Antibody variants against a bacterial glutaredoxin domain-containing protein

The target is a glutaredoxin domain-containing protein from bacteria: MKHIIVYVKTGCPWCIGVTNLLKEKGVAHEERNVTQNKAFMDEMVQKSGQSKAPTLDIDGHILADSDKEQVAAYLGL

The starting antibody Fv has heavy (H:) and light (L:) chains, each numbered sequentially, while target residues take no prefix: VH: QVQLVQSGAEVKKPGASVKVSCKAFGYILGYQAIHWVRQAPGQGLEWVGWIIPKYGITNYAQKFQGRVTMTRDTSISTAYMELSRLRSDDTAVYYCARDDWTPYALEIWGQGTMVTVSS VL: DIQMTQSPSSVSASVGDRVTIACRASESVRHKLNWYQQRPGKAPQLLIYAIDFLDSGVPSRFSGSGSGTDFTLTINSLQPEDFATYYCQQDAKLPLTFGGGTKLEIK

Here is the predicted structure of the unmutated complex.
């Protein structure tokens, strides 16, 4: 079982696309909203070296500035 | 309302350095990257690099690695690009630009700074 | 580096014409394709981001389309203020790269 963190921004269409994909496929994940929580913003930037959402941390592998197609491809969905 | 205002034109000799400033108005420098893009006379646009002001995290195009340094002073809302060991083909207008938080589209541009390198 | 190729390099057109400008990436840039307008003597201005989202204040006569590696900017009913150079730009992979530009001139 993979541990998945999704860093999201409020109102971001690509973030919504990713989280909807994961929910539809029954993939467990934790959402961390960087708009509402500065500590999550700091985490995302530290892990990815960029300030773009959505960013996923999948068991330590970082998918920065991603979309549902990249996430699906990486996870074999 | 959000504005980037750049320092004035510079004339330099080959081998010198230039430091261009980019002052932000209407927001506080933070997590949105400040990019530097140059345009040689009559030519297209070339990305030089970016800085994330809060952390000073930088990324430079390989072509400029070792000659460019991007910094910032958040107390005066200003980003800087310094280019060293100048040569004539560095003659260009240098723009600073801020991306939008969600896309890396360069939404807000400074007015540009002409840097002329001539002997 | 992802190479961005624009065509044509220049186009002459009349007010009221429909103009299309092509942009091709050397590898997929997904939805990470932006368009800029640069009027003579001015900084570039963002027109379109993420293939087909118009930036705020951009007239609806501008539209973008395409996917993956092949993209198009369309200007319907060309206006006098549209004479400028247009650039595509990918933001899928660093370094960010621009197309060579398309200069739009009045006929």
């Amino acid at each position: 079982m993979k541990h998945i963190i999704v860093y999201v921004k409020t109102g971001c269409p690509w973030c919504i696309g990713v989280t909807n994909l994961l929910k539809e496929k029954g993939v467990a994940h934790e959402e961390r909203n960087v708009t509402q929580n500065k500590a999550f913003m700091d985490e995302m930037v530290q892990k990815s070296g960029q300030s773009k959402a959505p960013t996923l941390d999948i068991d330590g592998h970082i998918l920065a500035d991603s979309d549902k197609e990249q996430v699906a491809a990486y996870l074999g969905l | 309302q959000v504005q980037l205002v750049q320092s004035g034109a510079e004339v330099k000799k080959p081998g010198a350095s230039v430091k261009v400033s980019c002052k932000a108005f209407g927001y506080i420098l933070g997590y949105q990257a400040i990019h530097w893009v140059r345009q040689a006379p009559g030519q297209g646009l070339e990305w030089v690099g970016w800085i994330i002001p809060k952390y000073g995290i930088t990324n430079y195009a390989q072509k400029f690695q070792g000659r460019v340094t991007m910094t910032r002073d958040t107390s005066i809302s200003t980003a800087y690009m310094e280019l060293s060991r100048l040569r004539s083909d560095d003659t260009a207008v240098y723009y600073c630009a801020r991306d939008d938080w969600t896309p890396y589209a360069l939404e807000i541009w400074g007015q540009g700074t002409m840097v002329t390198v001539s002997s | 580096d992802i190479q961005m190729t624009q065509s044509p390099s220049s186009v002459s057109a009349s007010v009221g014409d429909r103009v299309t400008i092509a942009c091709r990436a050397s590898e997929s840039v997904r939805h990470k394709l932006n368009w800029y307008q640069q009027r003579p003597g001015k900084a570039p201005q963002l027109l379109i981001y993420a293939i087909d989202f118009l930036d705020s204040g951009v007239p609806s006569r501008f539209s973008g389309s395409g996917s993956g590696t092949d993209f198009t900017l369309t200007i319907n009913s060309l206006q006098p203020e549209d004479f400028a150079t247009y650039y595509c730009q990918q933001d899928a992979k660093l370094p960010l790269t621009f197309g060579g530009g398309t200069k739009l001139e009045i006929k």

All structures and outcomes here come from a model's predictions, and none from an experiment.

Problem: H:Tyr104, in CDR-H3, rests against the target's Lys52. What does H:Y104N do to the starting design?

Solution: Predicted binding is about the same, so the starting design remains the parent, the best design so far. Asparagine keeps the Lys52 contact and adds a hydrogen bond to Asp65, which may make up for the missing ring.

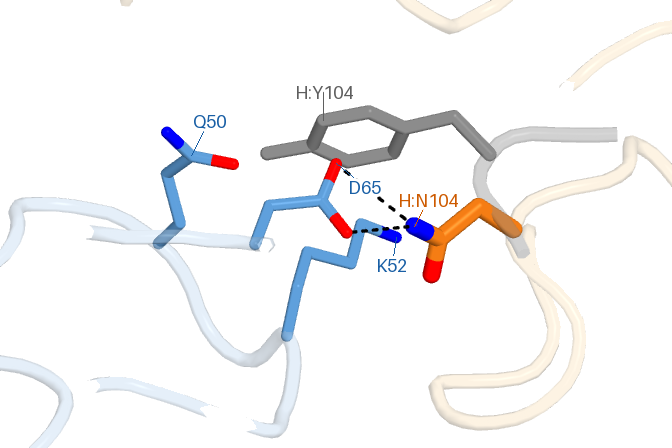
H:Y104N with the old side chain in gray, the new one in orange, and target residues Gln50, Lys52 and Asp65 in blue. In every panel, a dashed line is a polar contact in that particular model; some don't hold up in repeat predictions, and the text doesn't count them.

Problem: H:Y104H replaces the same tyrosine beside Lys52 with a smaller ring. How does this design compare?

Solution: The model finds it about as likely to bind as the parent, which stays. Histidine touches Lys52 and hydrogen-bonds to Gln50, suggesting that this polar patch accommodates different polar side chains.

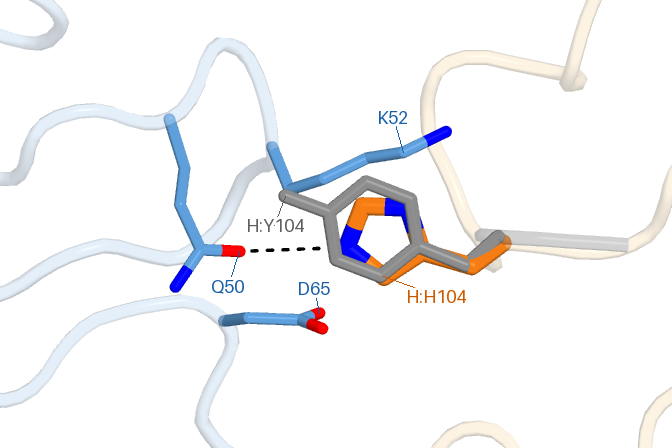
H:Y104H beside the target's Gln50, Lys52 and Asp65.

Problem: In CDR-L1, L:Arg30 lies against Asp67 and Gln70, forming a salt bridge with the first and a hydrogen bond with the second. What follows from L:R30Y?

Solution: The change is predicted to impair binding and is dropped. Tyrosine touches only Gln70. Nearby, L:Lys32 gains hydrogen bonds to Gln70 and the Asp65 backbone, but L:Asp91 comes close to the similarly charged Asp65. Removing a positive charge from this acidic area is the likely cost.

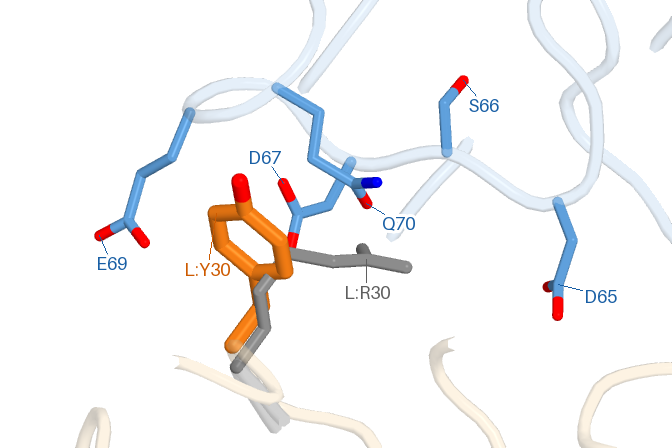
L:R30Y with the target's Asp65, Asp67, Glu69 and Gln70.

Problem: L:Ala50, in CDR-L2, touches the target's Trp14. How does the larger side chain of L:A50I fare?

Solution: By the model, this design is less likely to bind, so alanine stays. Isoleucine still meets Trp14, and H:Lys54 is no longer close to the like charge of Lys38. These contacts do not explain the decline, though a branched side chain may fit poorly here.

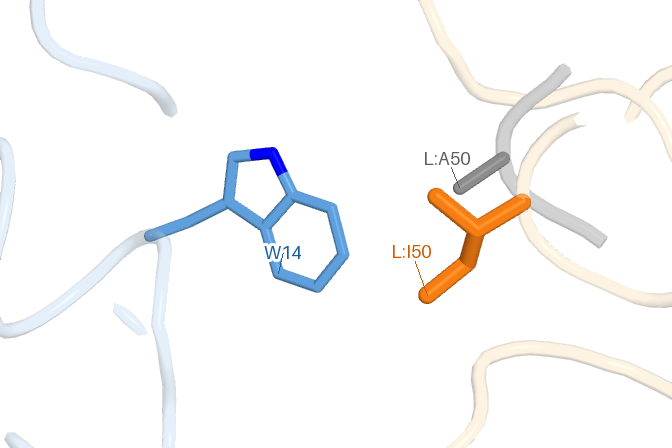
L:A50I next to the target's Trp14.

Problem: H:Tyr55, in CDR-H2, lies on Asp42 and Val45 of a target helix and hydrogen-bonds to Asp42. What happens when H:Y55F removes its hydroxyl?

Solution: Binding is predicted to improve, and this design becomes the parent. Phenylalanine gives up the hydrogen bond but covers Gln46 as well as Asp42 and Val45. Elsewhere, H:Tyr31 meets Asp42, H:Tyr104 hydrogen-bonds to Lys9, and L:His31 loses its packing against Asp67. The plain ring may settle better along the helix.

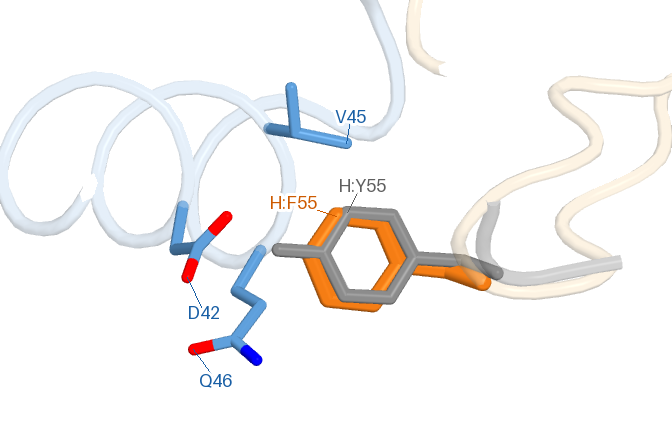
H:Y55F against the target's Asp42, Val45 and Gln46.

Problem: In CDR-H3, H:Trp101 presses against Lys9 and Met41 and has a backbone hydrogen bond with Lys9. What is the effect of H:W101V?

Solution: The model makes binding less likely, and tryptophan is kept. Valine has no lasting contact with the target, and the bond from H:Tyr104 to Lys9 also goes. It is probably too short to reach the methionine and the lysine's hydrocarbon stem.

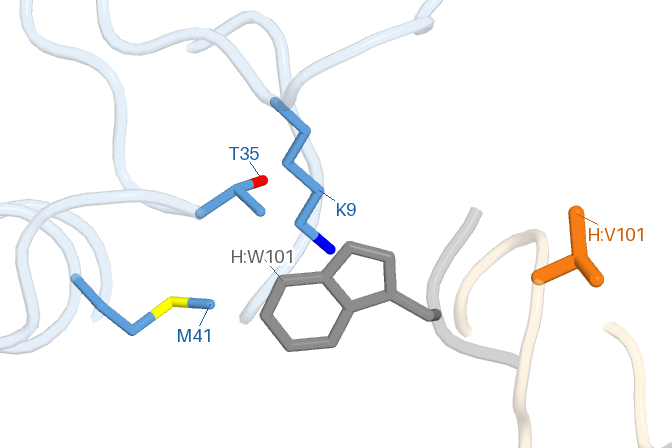
H:W101V with the target's Lys9, Thr35 and Met41.

Problem: H:Pro103, in the same loop, sits against Trp14. Does H:P103I alter the prediction?

Solution: Predicted binding hardly moves, and the parent is unchanged. Isoleucine touches Trp14 as proline does, so one nonpolar contact seems simply to replace another.

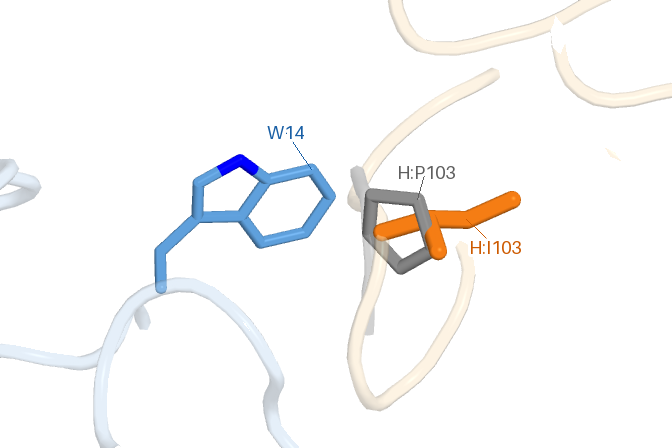
H:P103I beside the target's Trp14.

Problem: H:P103T puts threonine in place of that proline on Trp14. How does this design do?

Solution: It is more likely to bind, by the model, and becomes the parent. Threonine keeps the Trp14 contact and makes a backbone hydrogen bond to Lys52. That lysine also gains backbone hydrogen bonds with H:Asp100 and H:Trp101 and a salt bridge with H:Asp99, while H:Tyr104 loses its bonds to Lys9 and the Ala53 backbone. Since isoleucine brings no gain, removing proline seems insufficient. The smaller, polar threonine may help the loop close around Lys52.

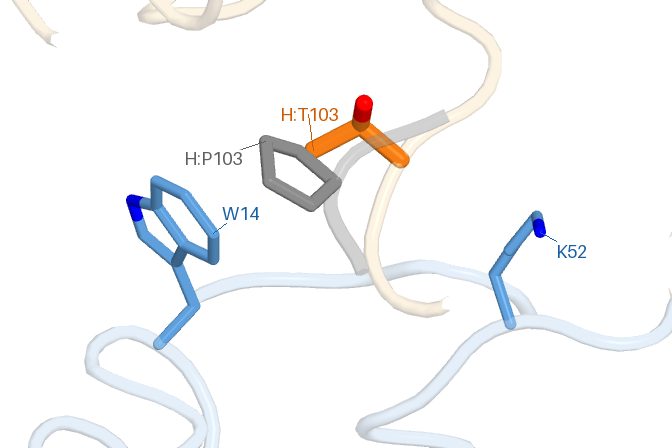
H:P103T with the target's Trp14 and Lys52.

Problem: In the current parent, L:His31 of CDR-L1 touches Trp14 and Asp67 and hydrogen-bonds to Trp14. What comes of L:H31F?

Solution: The change is predicted to impair binding and is left out. Phenylalanine touches the same residues but has no polar ring atom, so the lost hydrogen bond is the likely cause.

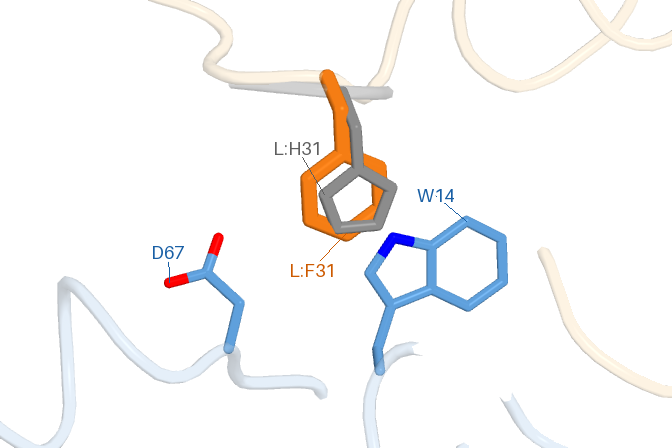
L:H31F near the target's Trp14 and Asp67.

Problem: H:Tyr104 now hydrogen-bonds to Gln50 while leaning on Lys52. What does a negative charge do here, in H:Y104E?

Solution: The model sees little difference in binding, so tyrosine remains. Glutamate still touches Lys52, forms a salt bridge with Lys9 and bonds to the Ala53 backbone, but sits near the acidic Asp65. Lys52 loses its bonds with H:Asp99, H:Asp100 and H:Trp101 and ends up near the positive L:Lys32. Gains and losses appear to cancel.

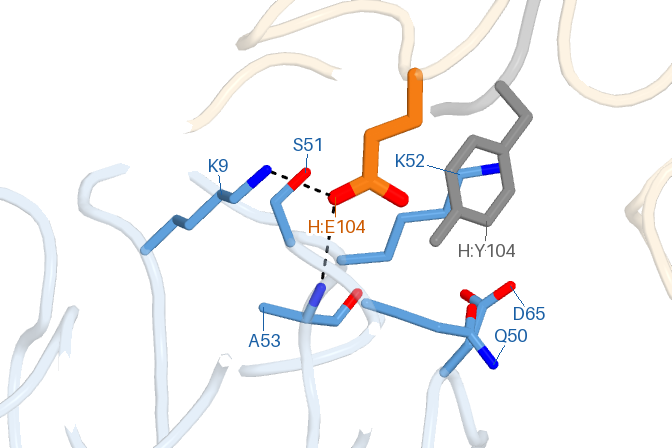
H:Y104E among the target's Lys9, Gln50, Lys52, Ala53 and Asp65.

Problem: L:Arg30 retains its salt bridge with Asp67 and its hydrogen bond to Gln70. How does L:R30P compare?

Solution: This design is far less likely to bind, by the model, and is set aside. Proline only grazes Asp67 and Glu69, and L:His31 loses its hydrogen bond to Trp14. Like tyrosine, proline removes the charge, but its rigid backbone may also disturb the loop, which would account for the larger loss.

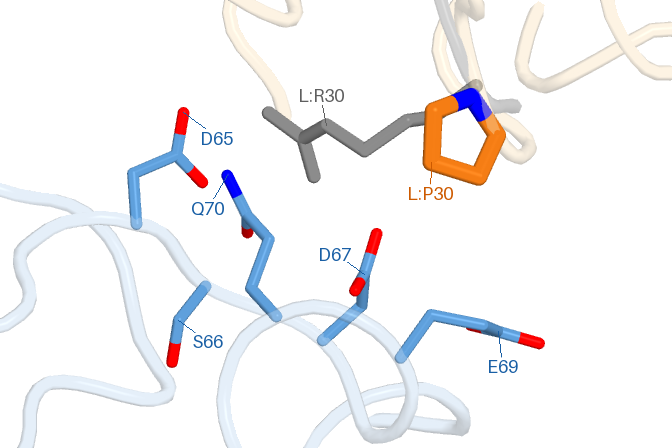
L:R30P facing the target's Asp65, Asp67, Glu69 and Gln70.

Problem: H:Phe55 spans Asp42, Val45 and Gln46. What happens with another hydrophobic residue, in H:F55I?

Solution: Predicted binding is impaired, so phenylalanine stays. Isoleucine reaches only Val45. Hydrophobicity alone seems not to be enough, and a broad, flat ring probably suits this helix face better.

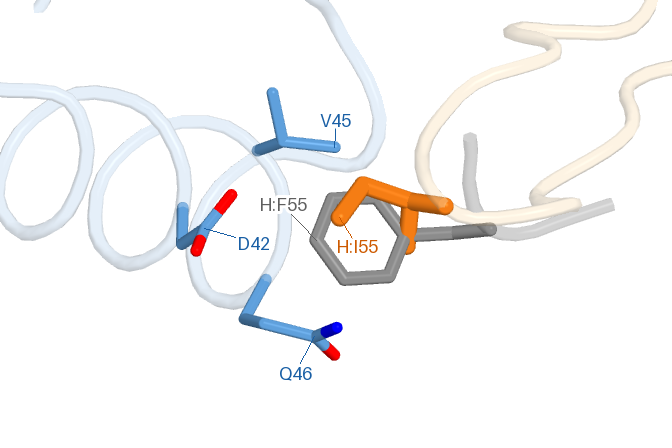
H:F55I alongside the target's Asp42, Val45 and Gln46.

Problem: L:His31 hydrogen-bonds to Trp14 and contacts both it and Asp67. What does L:H31Y bring?

Solution: Binding becomes less likely in the model, and the parent keeps histidine. Tyrosine rests on both residues but, despite its hydroxyl, makes no bond to Trp14. Together with phenylalanine, this suggests that histidine's compact ring places a polar atom where the larger rings cannot.

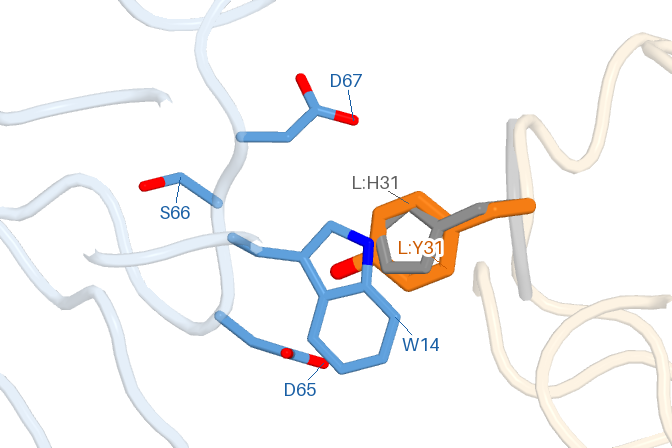
L:H31Y with the target's Trp14, Asp65, Ser66 and Asp67.

Problem: H:Thr102, in CDR-H3, lies against Trp14. What is the result of H:T102L?

Solution: The change is predicted to improve binding and is carried into the parent. Leucine trades Trp14 for Lys9 and Cys12 in a target loop. Its longer nonpolar side chain probably covers that surface well, while other binder residues still attend to Trp14.

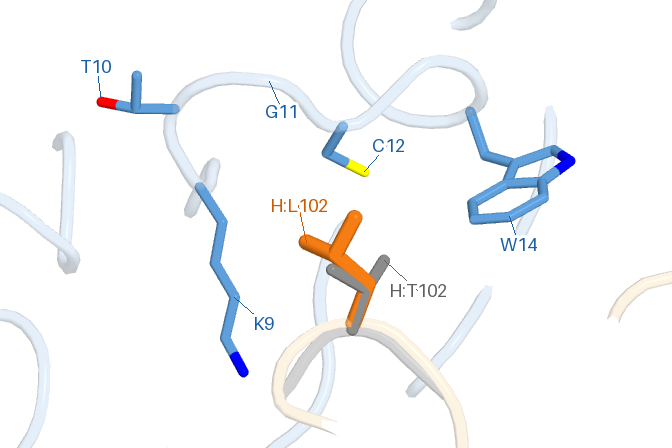
H:T102L beside the target's Lys9, Thr10, Gly11, Cys12 and Trp14.

Problem: H:Ile52, in CDR-H2, contacts Gln50. Does moving its branch point with H:I52L matter?

Solution: The two designs are about equally likely to bind, by the model, and isoleucine stays. Leucine meets Val45 and Ser51 instead, while H:Phe55 loses touch with Gln46, apparently an even exchange.

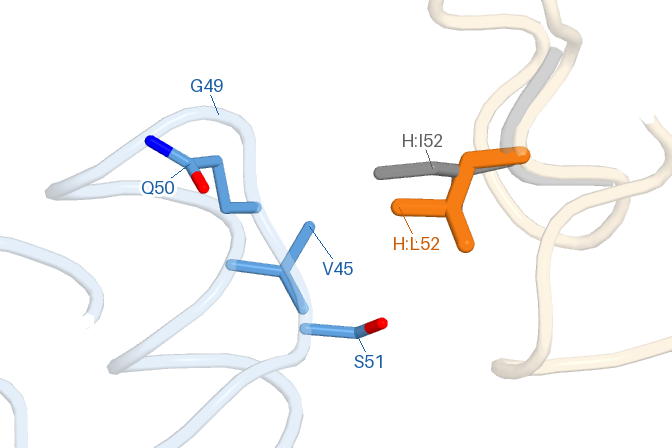
H:I52L with the target's Val45, Gly49, Gln50 and Ser51.

The best design overall carries H:Y55F/T102L/P103T and is, by the model, far more likely to bind than the start: VH: QVQLVQSGAEVKKPGASVKVSCKAFGYILGYQAIHWVRQAPGQGLEWVGWIIPKFGITNYAQKFQGRVTMTRDTSISTAYMELSRLRSDDTAVYYCARDDWLTYALEIWGQGTMVTVSS VL: DIQMTQSPSSVSASVGDRVTIACRASESVRHKLNWYQQRPGKAPQLLIYAIDFLDSGVPSRFSGSGSGTDFTLTINSLQPEDFATYYCQQDAKLPLTFGGGTKLEIK

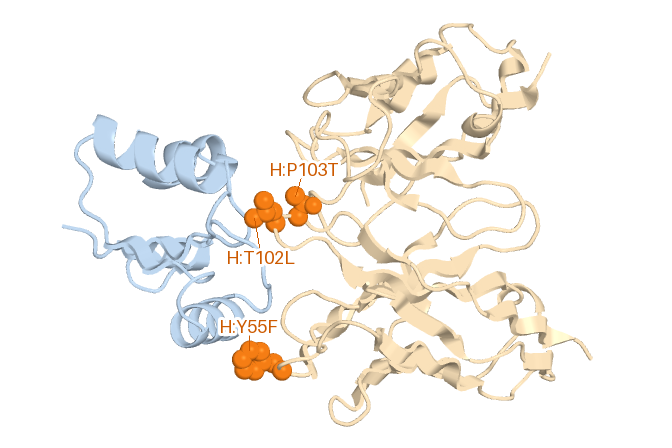
The final complex, with the target in pale blue, the binder in pale orange and the side chains that differ from the start as orange spheres.

What does this target want from a binder? The predictions favor a CDR-H3 that surrounds Lys52 with the acidic H:Asp99 and backbone hydrogen bonds, helped by a small polar residue at H:Thr103. Beside it, they favor large hydrophobic side chains, with H:Trp101 over Lys9 and Met41 and H:Leu102 over Lys9 and Cys12. On the helix bearing Asp42, Val45 and Gln46, the plain ring of H:Phe55 does better than tyrosine or isoleucine. H:Tyr104 tolerates the polar replacements tried, and H:Ile52 tolerates leucine.

In the light chain, the favored design sets positive charges against the acidic patch, pairing L:Arg30 with Asp67 and L:Lys32 with Asp65, and meets Trp14 with the hydrogen-bonding L:His31 and the small L:Ala50. The predictions argue against shrinking H:Trp101, adding bulk at L:Ala50, swapping L:His31 for a larger aromatic ring, and giving up the charge of L:Arg30, above all for proline.